# Shaping a minibinder against sarcosine oxidase subunit gamma

The target is the gamma subunit of bacterial sarcosine oxidase. Its site spans strands and loops that mix hydrophobic, polar and charged side chains.

Target sequence: MTVDLREIALPRQVDLRVDPIAPAATRIGELLGTPLPVVPNTGSEAVLWLGPDEWLVFGASEDQLRTALGDTPGSVVDVSANRVVYELSGPDARDVLEQGCAIDLHPRAFGPGRCAQTMLARANVILHQVDAAPTYRLLVRPSFAGYLTSWLRDAMSAAG

Starting minibinder, 63 residues: SREEYEEYVEEYVKKEFAKYLEEGYEMEIEFDYENGYEGSVYVLVYFYDKDGNQFNWNDYIYR

Folding the sequences together gives this model.
């Protein structure tokens, strides 16, 4: 068996909205140690692109982000309670996800550093591929966590 | 009405992603009313260009 599923904890989850060309966006990138991603469907362990002016930030606190945002129009909202995080990893992880993922996960289309809001079976997830092992992170509403983990374990049995 | 809502969402998305449409991306939009949540609809938007580049943006948008 060459796939593993585990729940993990991220430091925090903060929803950030800001104009990506504003000086504040550059300050926030400096705070995070990496520019805010502006290429759609890209991210890092510090931050994920969620839309043209929206990111999910793990690498800084609400207070740090509010300070960096300053007077720039935008929003900073701590959403740490909004999603539980699972990590699916191993050589068979992509095969597991492909049984129910709504987007193309072929490495040419979805590789390390890609993220997307999509469907996995009947659950809305944020999917992030962390590395080429591959390792995937799945962020899901708590109310769907039981459904999602049951689906994943069944899919892991079929792949295995 | 559903027609008015869908027109609103299409115009919203076209505005938010205008630079990609100008670059030659084509947009495909789907509305999932069954996967909605109290006054919102799950909207699935896919973008692809002539070179095979693609990305997506999906979100809940209130009616």
């Amino acid at each position: 068996m060459t796939v593993d599923l585990r729940e993990i904890a991220l430091p925090r989850q903060v929803d950030l909205r800001v104009d990506p060309i504003a000086p504040a966006a550059t300050r926030i990138g400096e705070l995070l140690g990496t520019p805010l991603p502006v290429v759609p469907n890209t991210g890092s362990e510090a931050v994920l692109w969620l839309g043209p002016d929206e990111w999910l930030v793990f690498g800084a606190s609400e207070d740090q982000l509010r300070t960096a945002l300053g007077d720039t129009p935008g929003s900073v909202v701590d959403v740490s309670a909004n999603r539980v995080v699972y990590e699916l990893s191993g050589p068979d992880a992509r095969d597991v996800l492909e049984q129910g993922c709504a987007i193309d996960l072929h490495p040419r289309a979805f590789g390390p550093g890609r993220c997307a809001q999509t469907m996995l079976a009947r659950a809305n997830v944020i999917l992030h591929q962390v590395d080429a092992a591959p390792t995937y992170r799945l962020l899901v509403r708590p109310s769907f966590a039981g459904y999602l983990t049951s689906w994943l374990r069944d899919a892991m049995s079929a792949a295995g | 009405s559903r027609e008015e809502y869908e027109e609103y969402v299409e115009e919203y998305v076209k505005k938010e992603f205008a630079k990609y449409l100008e670059e030659g991306y084509e947009m495909e939009i789907e509305f999932d009313y069954e996967n909605g949540y109290e006054g919102s609809v799950y909207v699935l938007v896919y973008f692809y260009d002539k070179d095979g580049n693609q990305f997506n943006w999906n979100d809940y948008i209130y009616r």

At the outset, the binder's first helix lays Phe17 against target Trp49 and Pro52, and its second strand sets Tyr42 against target Met119 and Asn124. Its third strand hydrogen-bonds to target Asn41, Leu50, Gln117 and Asn124. All structures and effects here are computational predictions, untested by experiment.

Each design swaps binder residues in the current lead, the best design so far.

## Design 1

Phe17 to Trp, Tyr20 to Glu and Asn58 to His together are expected to reduce affinity sharply. Originally, Phe17 covers target Trp49 and Pro52, its helix neighbor Tyr20 rests on target Pro40, and Asn58 on the third strand hydrogen-bonds to target Gln117. The variant cannot be placed reliably, and no single swap can be blamed.

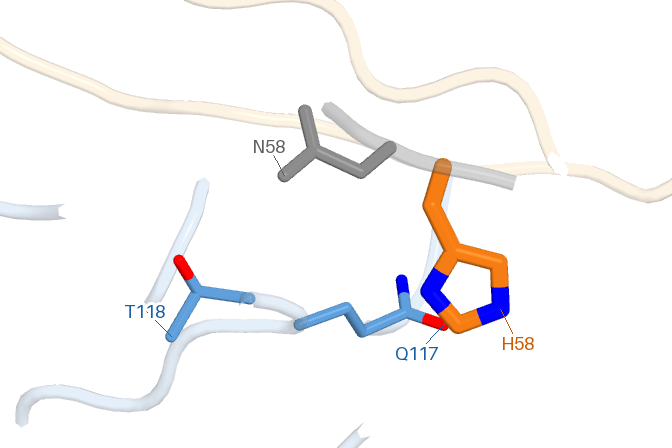
Asn58 to His near target Gln117 and Thr118, with the old side chain gray, the new one orange and target residues blue. Here and below, any dashes link polar atoms that lie close in one sampled model; the description keeps to bonds found in a majority of the models.

## Design 2

With Tyr42 to Trp, Tyr46 to Phe and Tyr60 to Asp, predicted affinity is lower. Among these strand tyrosines, Tyr42 lies against target Met119 and Asn124, Tyr46 grazes target Ile103, and Tyr60 hydrogen-bonds to target Asn124. The new binding geometry is too uncertain to explain the loss.

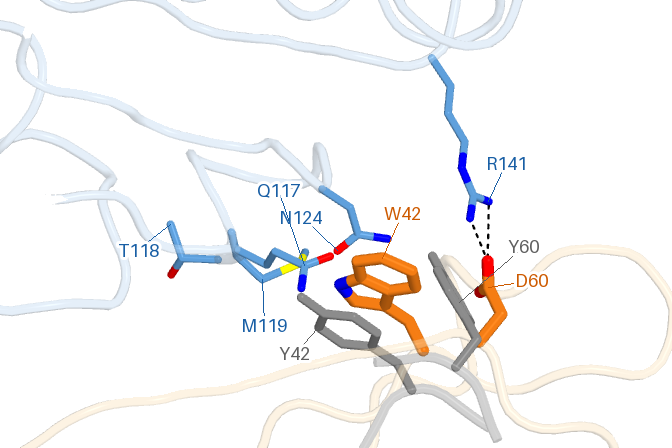
Tyr42 to Trp and Tyr60 to Asp, with target Met119, Asn124 and Arg141.

## Design 3

Tyr37 to Glu, Asn58 to Gly and Tyr60 to Asp are expected to enhance affinity greatly, and this becomes the current lead. In the binder's loop, Tyr37 only brushes target Arg141, whereas Glu37 lies against it and forms a salt bridge. Gly58 keeps the main-chain hydrogen bond to target Gln117 but loses the side-chain one. Asp60 gives up the bond to target Asn124 and sits near Arg141.

Elsewhere, binder Asn35 gains a main-chain bond to target Asn124, and binder Leu44 meets target Met119. Acidic groups around an arginine plausibly help, though no swap is isolated.

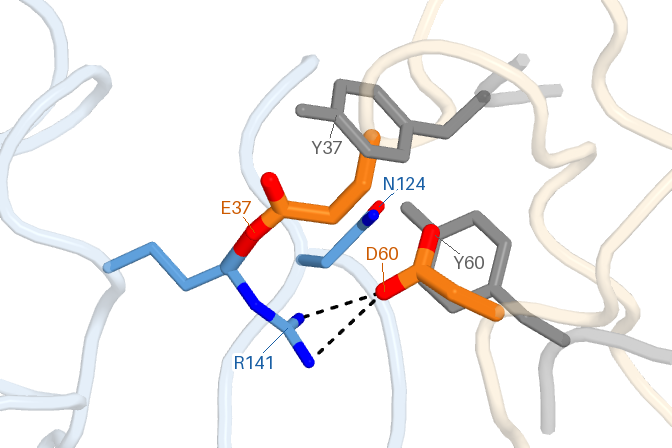
Tyr37 to Glu and Tyr60 to Asp beside target Asn124 and Arg141.

## Design 4

Asn35 to Lys, Glu37 to Asp and Phe55 to Asp are predicted to be very harmful. In the current lead, Asn35 contacts target Met119 and Asn124, Glu37 pairs with target Arg141, and Phe55 on the third strand covers target Pro40 and Trp49. No dependable complex emerges. Putting charges against hydrophobic surfaces may be costly, as may shortening the acidic side chain at 37.

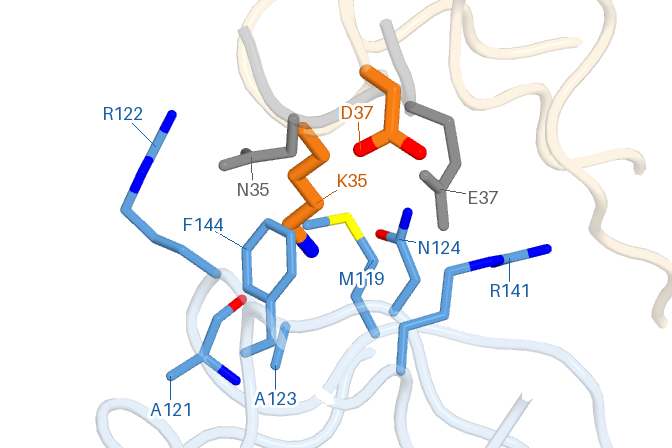
Asn35 to Lys and Glu37 to Asp, overlaid on the earlier pose near target Met119, Asn124 and Arg141.

## Design 5

After Tyr20 to Val, Glu37 to Tyr and Tyr42 to His, predicted affinity is much lower. The swaps remove the charge facing target Arg141 and shrink the side chains covering target Pro40 and Met119. Binder Tyr42 also supplies a hydrogen bond to the backbone of target Thr118. Any of these could matter, since the variant's placement is unresolved.

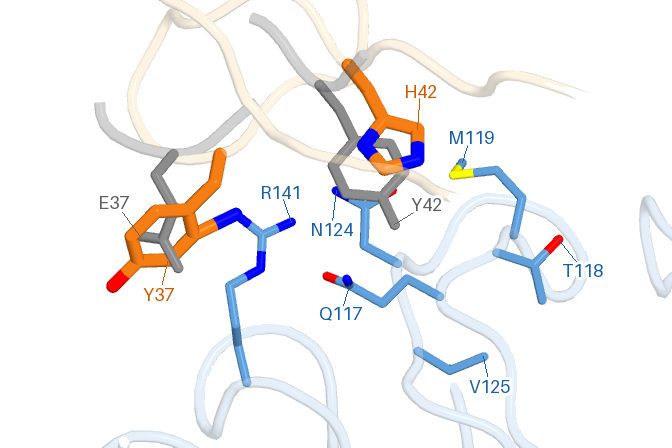
Tyr42 to His and Glu37 to Tyr, with target Thr118, Met119, Asn124 and Arg141.

## Design 6

Tyr42 to Trp alone is predicted to be harmless, leaving affinity about the same, and is not carried forward. The larger ring spreads over target Gln117, Thr118, Met119 and Asn124, exchanging the hydrogen bond to Thr118 for one to Asn124. Binder Trp57 gains contact with target Trp49, while binder Asn35 leaves target Met119. Gains and losses appear to cancel.

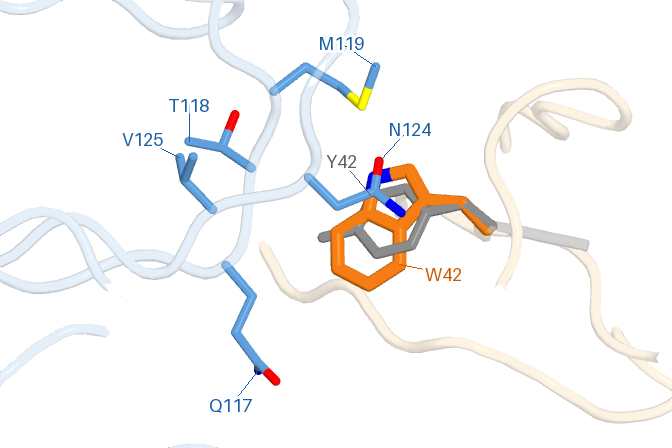
Tyr42 to Trp among target Gln117, Thr118, Met119 and Asn124.

## Design 7

Phe55 to Ile is expected to reduce affinity greatly. The phenylalanine ring rests on target Pro40 and Trp49, and with isoleucine the binder finds no convincing position. Both side chains are hydrophobic, so this patch probably needs the reach or flat face of a ring.

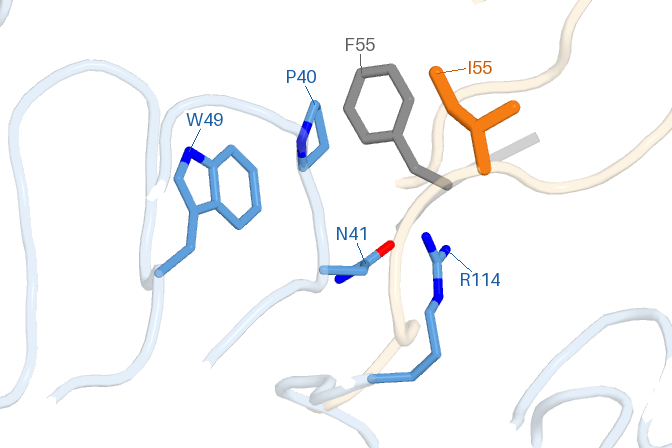
Phe55 to Ile, overlaid on the earlier pose near target Pro40 and Trp49.

## Design 8

Glu34 to Gly, Glu37 to Val, Leu44 to Ile and Gln54 to Tyr give lower predicted affinity. Val37 still touches target Arg141 but cannot form the salt bridge. On the second strand, Ile44 keeps target Met119 and loses Thr118, while loop position 34 makes no lasting contact either way. Binder Asn35 also loses its bond to target Asn124.

Binder Tyr54 and Tyr46 gain hydrogen bonds to the target backbone at Asp104 and Ala102, respectively, but these apparently do not compensate.

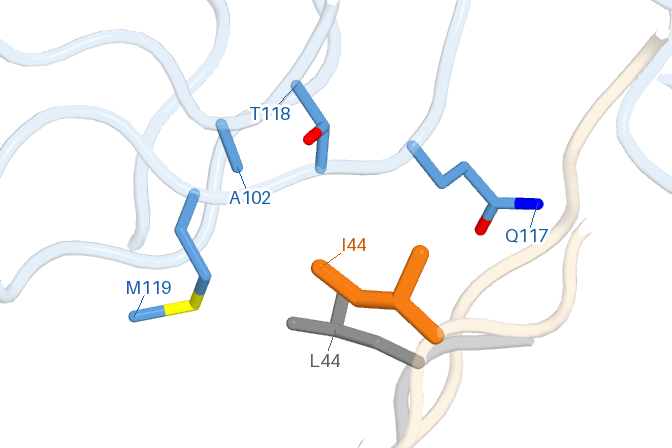
Leu44 to Ile beside target Thr118 and Met119.

## Design 9

The combination of Phe17 to Arg, Leu44 to Pro and Tyr46 to Met is predicted to be very harmful. Phe17 normally covers target Trp49 and Pro52, Leu44 meets target Thr118 and Met119, and Tyr46 skims target Ala102 and Ile103. The new contacts cannot be trusted, but arginine brings charge to a nonpolar patch, and proline tends to disrupt strands.

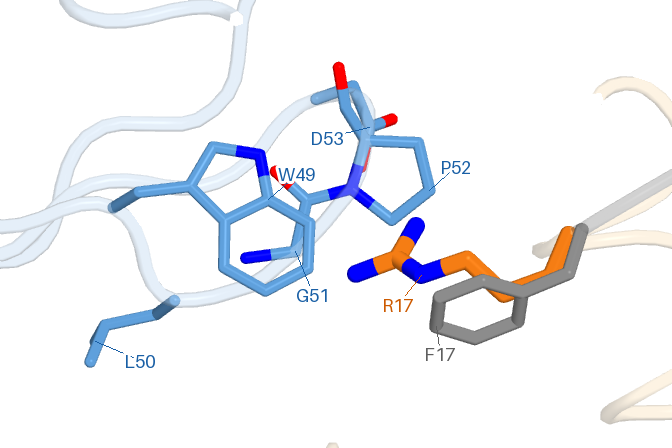
Phe17 to Arg, overlaid on the earlier pose near target Trp49, Pro52 and Asp53.

## Design 10

With Tyr42 to Glu alone, predicted affinity is far lower. The ring lying on target Met119 and Asn124 disappears, and no reliable binding mode remains. Since tryptophan is tolerated here, the position seems to need a broad aromatic surface.

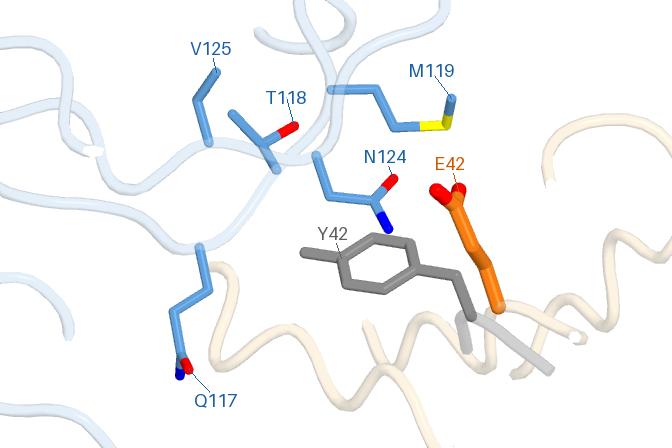
Tyr42 to Glu, overlaid on the earlier pose near target Thr118, Met119 and Asn124.

## Design 11

Tyr12 to Gly, Asn35 to Thr and Glu37 to His are expected to reduce affinity severely. Tyr12 only grazes target Arg17, though glycine could destabilize the binder's helix. The loop swaps replace residues that engage target Met119, Asn124 and Arg141. Without a credible model of the complex, both explanations stay tentative.

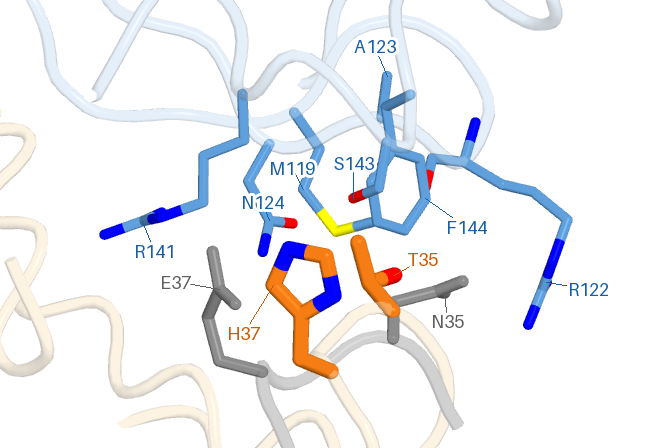
Asn35 to Thr and Glu37 to His, overlaid on the earlier pose near target Met119, Asn124 and Arg141.

## Design 12

Glu16 to Leu is predicted to be helpful and joins the current lead. On the first helix, Glu16 sits close to the similarly charged target Asp53, whereas Leu16 nestles against target Pro52. The swap likely both relieves repulsion and adds hydrophobic contact. Binder Asn35 also gains a hydrogen bond to the backbone of target Arg122, and binder Trp57 settles on target Trp49.

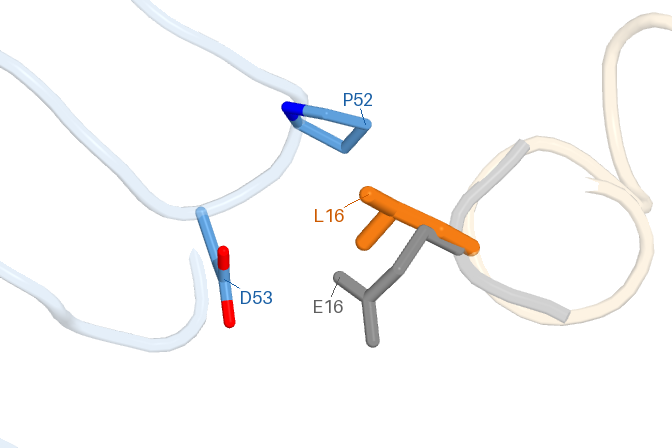
Glu16 to Leu beside target Pro52 and Asp53.

## Design 13

With Asn35 to Val, Ser40 to Ala, Tyr42 to Trp and Asp49 to Arg, predicted affinity is higher, and all four swaps are kept. Asn35 hydrogen-bonds to target Arg122 and Asn124. Val35 instead tucks against target Met119, Asn124 and Phe144, and its main chain bonds to target Arg141. Trp42 extends the tyrosine's packing to target Gln117 and Thr118.

Binder positions 40 and 49 make no persistent target contact before or after. Because Trp42 alone is neutral in design 6, Val35 is a plausible contributor, but its effect is not isolated.

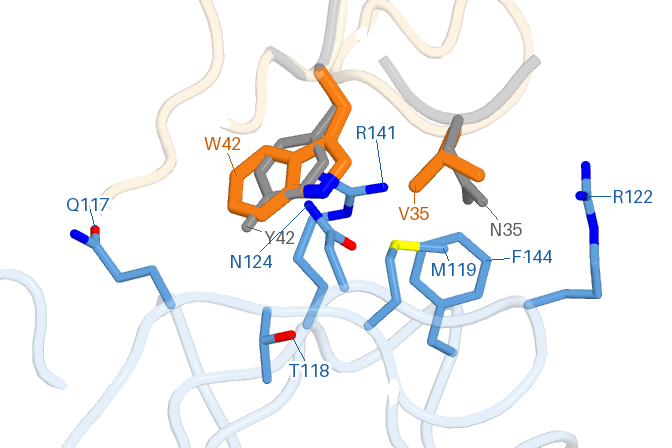
Asn35 to Val and Tyr42 to Trp, with target Gln117, Met119, Asn124, Arg141 and Phe144.

## Design 14

Glu34 to Asp, Glu37 to Ile, Gln54 to Thr and Phe55 to Leu are predicted to be very harmful. Leu55 keeps target Pro40 but misses Trp49, which binder Trp57 also loses. Ile37 still touches target Arg141, without a complementary charge, and binder Val35 loses its hold on target Asn124 and Arg141. Positions 34 and 54 make marginal contact at most. Losing the ring at 55 echoes design 7, though the loop changes may share the blame.

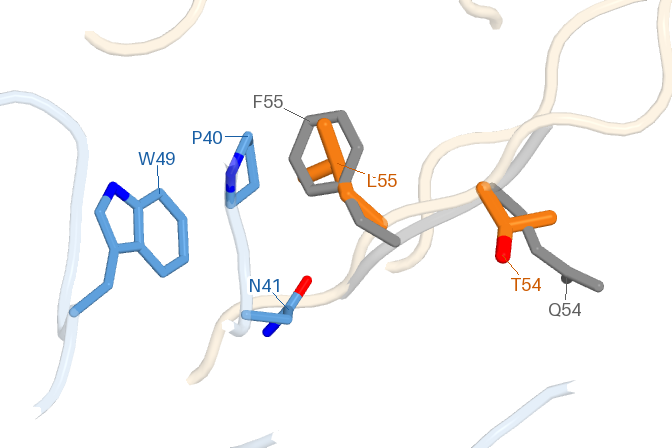
Phe55 to Leu and Gln54 to Thr near target Pro40, Asn41 and Trp49.

## Design 15

Gly36 to Glu is expected to reduce affinity. The loop glycine lightly touches target Arg141, while glutamate finds no stable partner. Binder Glu37 gains contact with target Phe144, but binder Val35 loses target Asn124, Phe144 and its bond to Arg141. Glycine probably permits the loop shape that seats Val35.

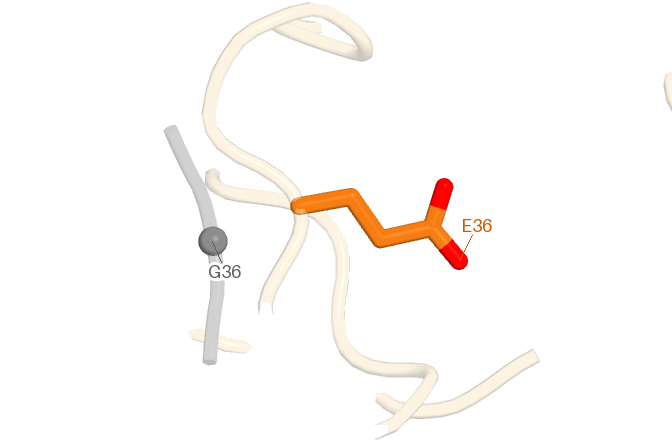
Gly36 to Glu, with the old binder overlaid on the new pose.

## Design 16

For Gly58 to Tyr, predicted affinity is much lower. Tyr58 retains the main-chain bond to target Gln117 and adds packing against target Gln117 and Asn124. However, binder Val35 again loses its contacts with target Asn124, Arg141 and Phe144. The bulky ring may gain local contact at the cost of displacing the loop.

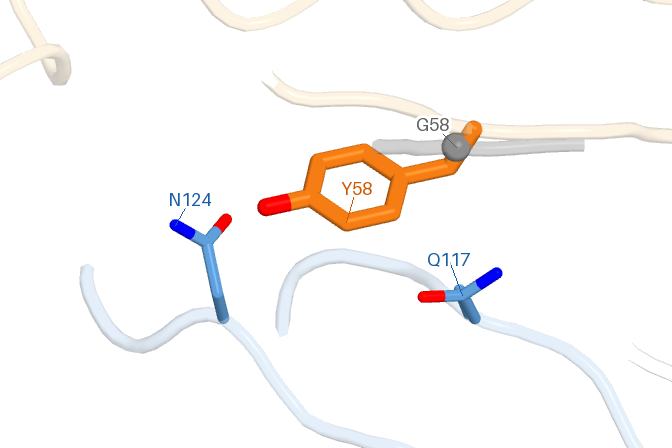
Gly58 to Tyr beside target Gln117 and Asn124.

## What this target wants from a binder

The best overall is design 13, with far higher predicted affinity than the start. It carries Glu16 to Leu, Asn35 to Val, Tyr37 to Glu, Ser40 to Ala, Tyr42 to Trp, Asp49 to Arg, Asn58 to Gly and Tyr60 to Asp, and its interface is modelled with confidence.

Final sequence: SREEYEEYVEEYVKKLFAKYLEEGYEMEIEFDYEVGEEGAVWVLVYFYRKDGNQFNWGDDIYR

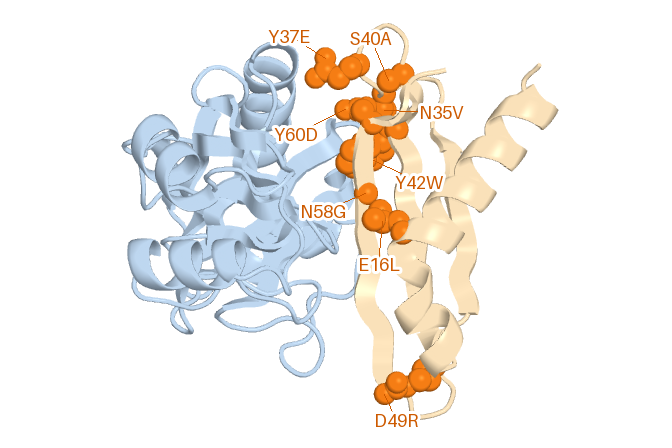
The final complex, with the target pale blue, the binder pale orange and side chains changed from the start as orange spheres.

The predictions favor hydrophobic cover over target Pro40, Trp49 and Pro52, supplied by binder Leu16, Phe17, Tyr20, Phe55 and Trp57. Around target Thr118, Met119 and Phe144, they favor tyrosine or tryptophan at binder position 42, accompanied by Leu44 and Val35. Binder Asn56 and Gly58 hydrogen-bond to target Gln117.

Acidic binder residues at 37 and 60 appear to suit target Arg141, although that evidence comes from combined swaps. In the final model, Asp60 makes the salt bridge while Glu37 rests against the arginine.

The predictions argue against glutamate at binder positions 16 and 42, an aliphatic replacement for Phe55, and large side chains in place of Gly36 or Gly58.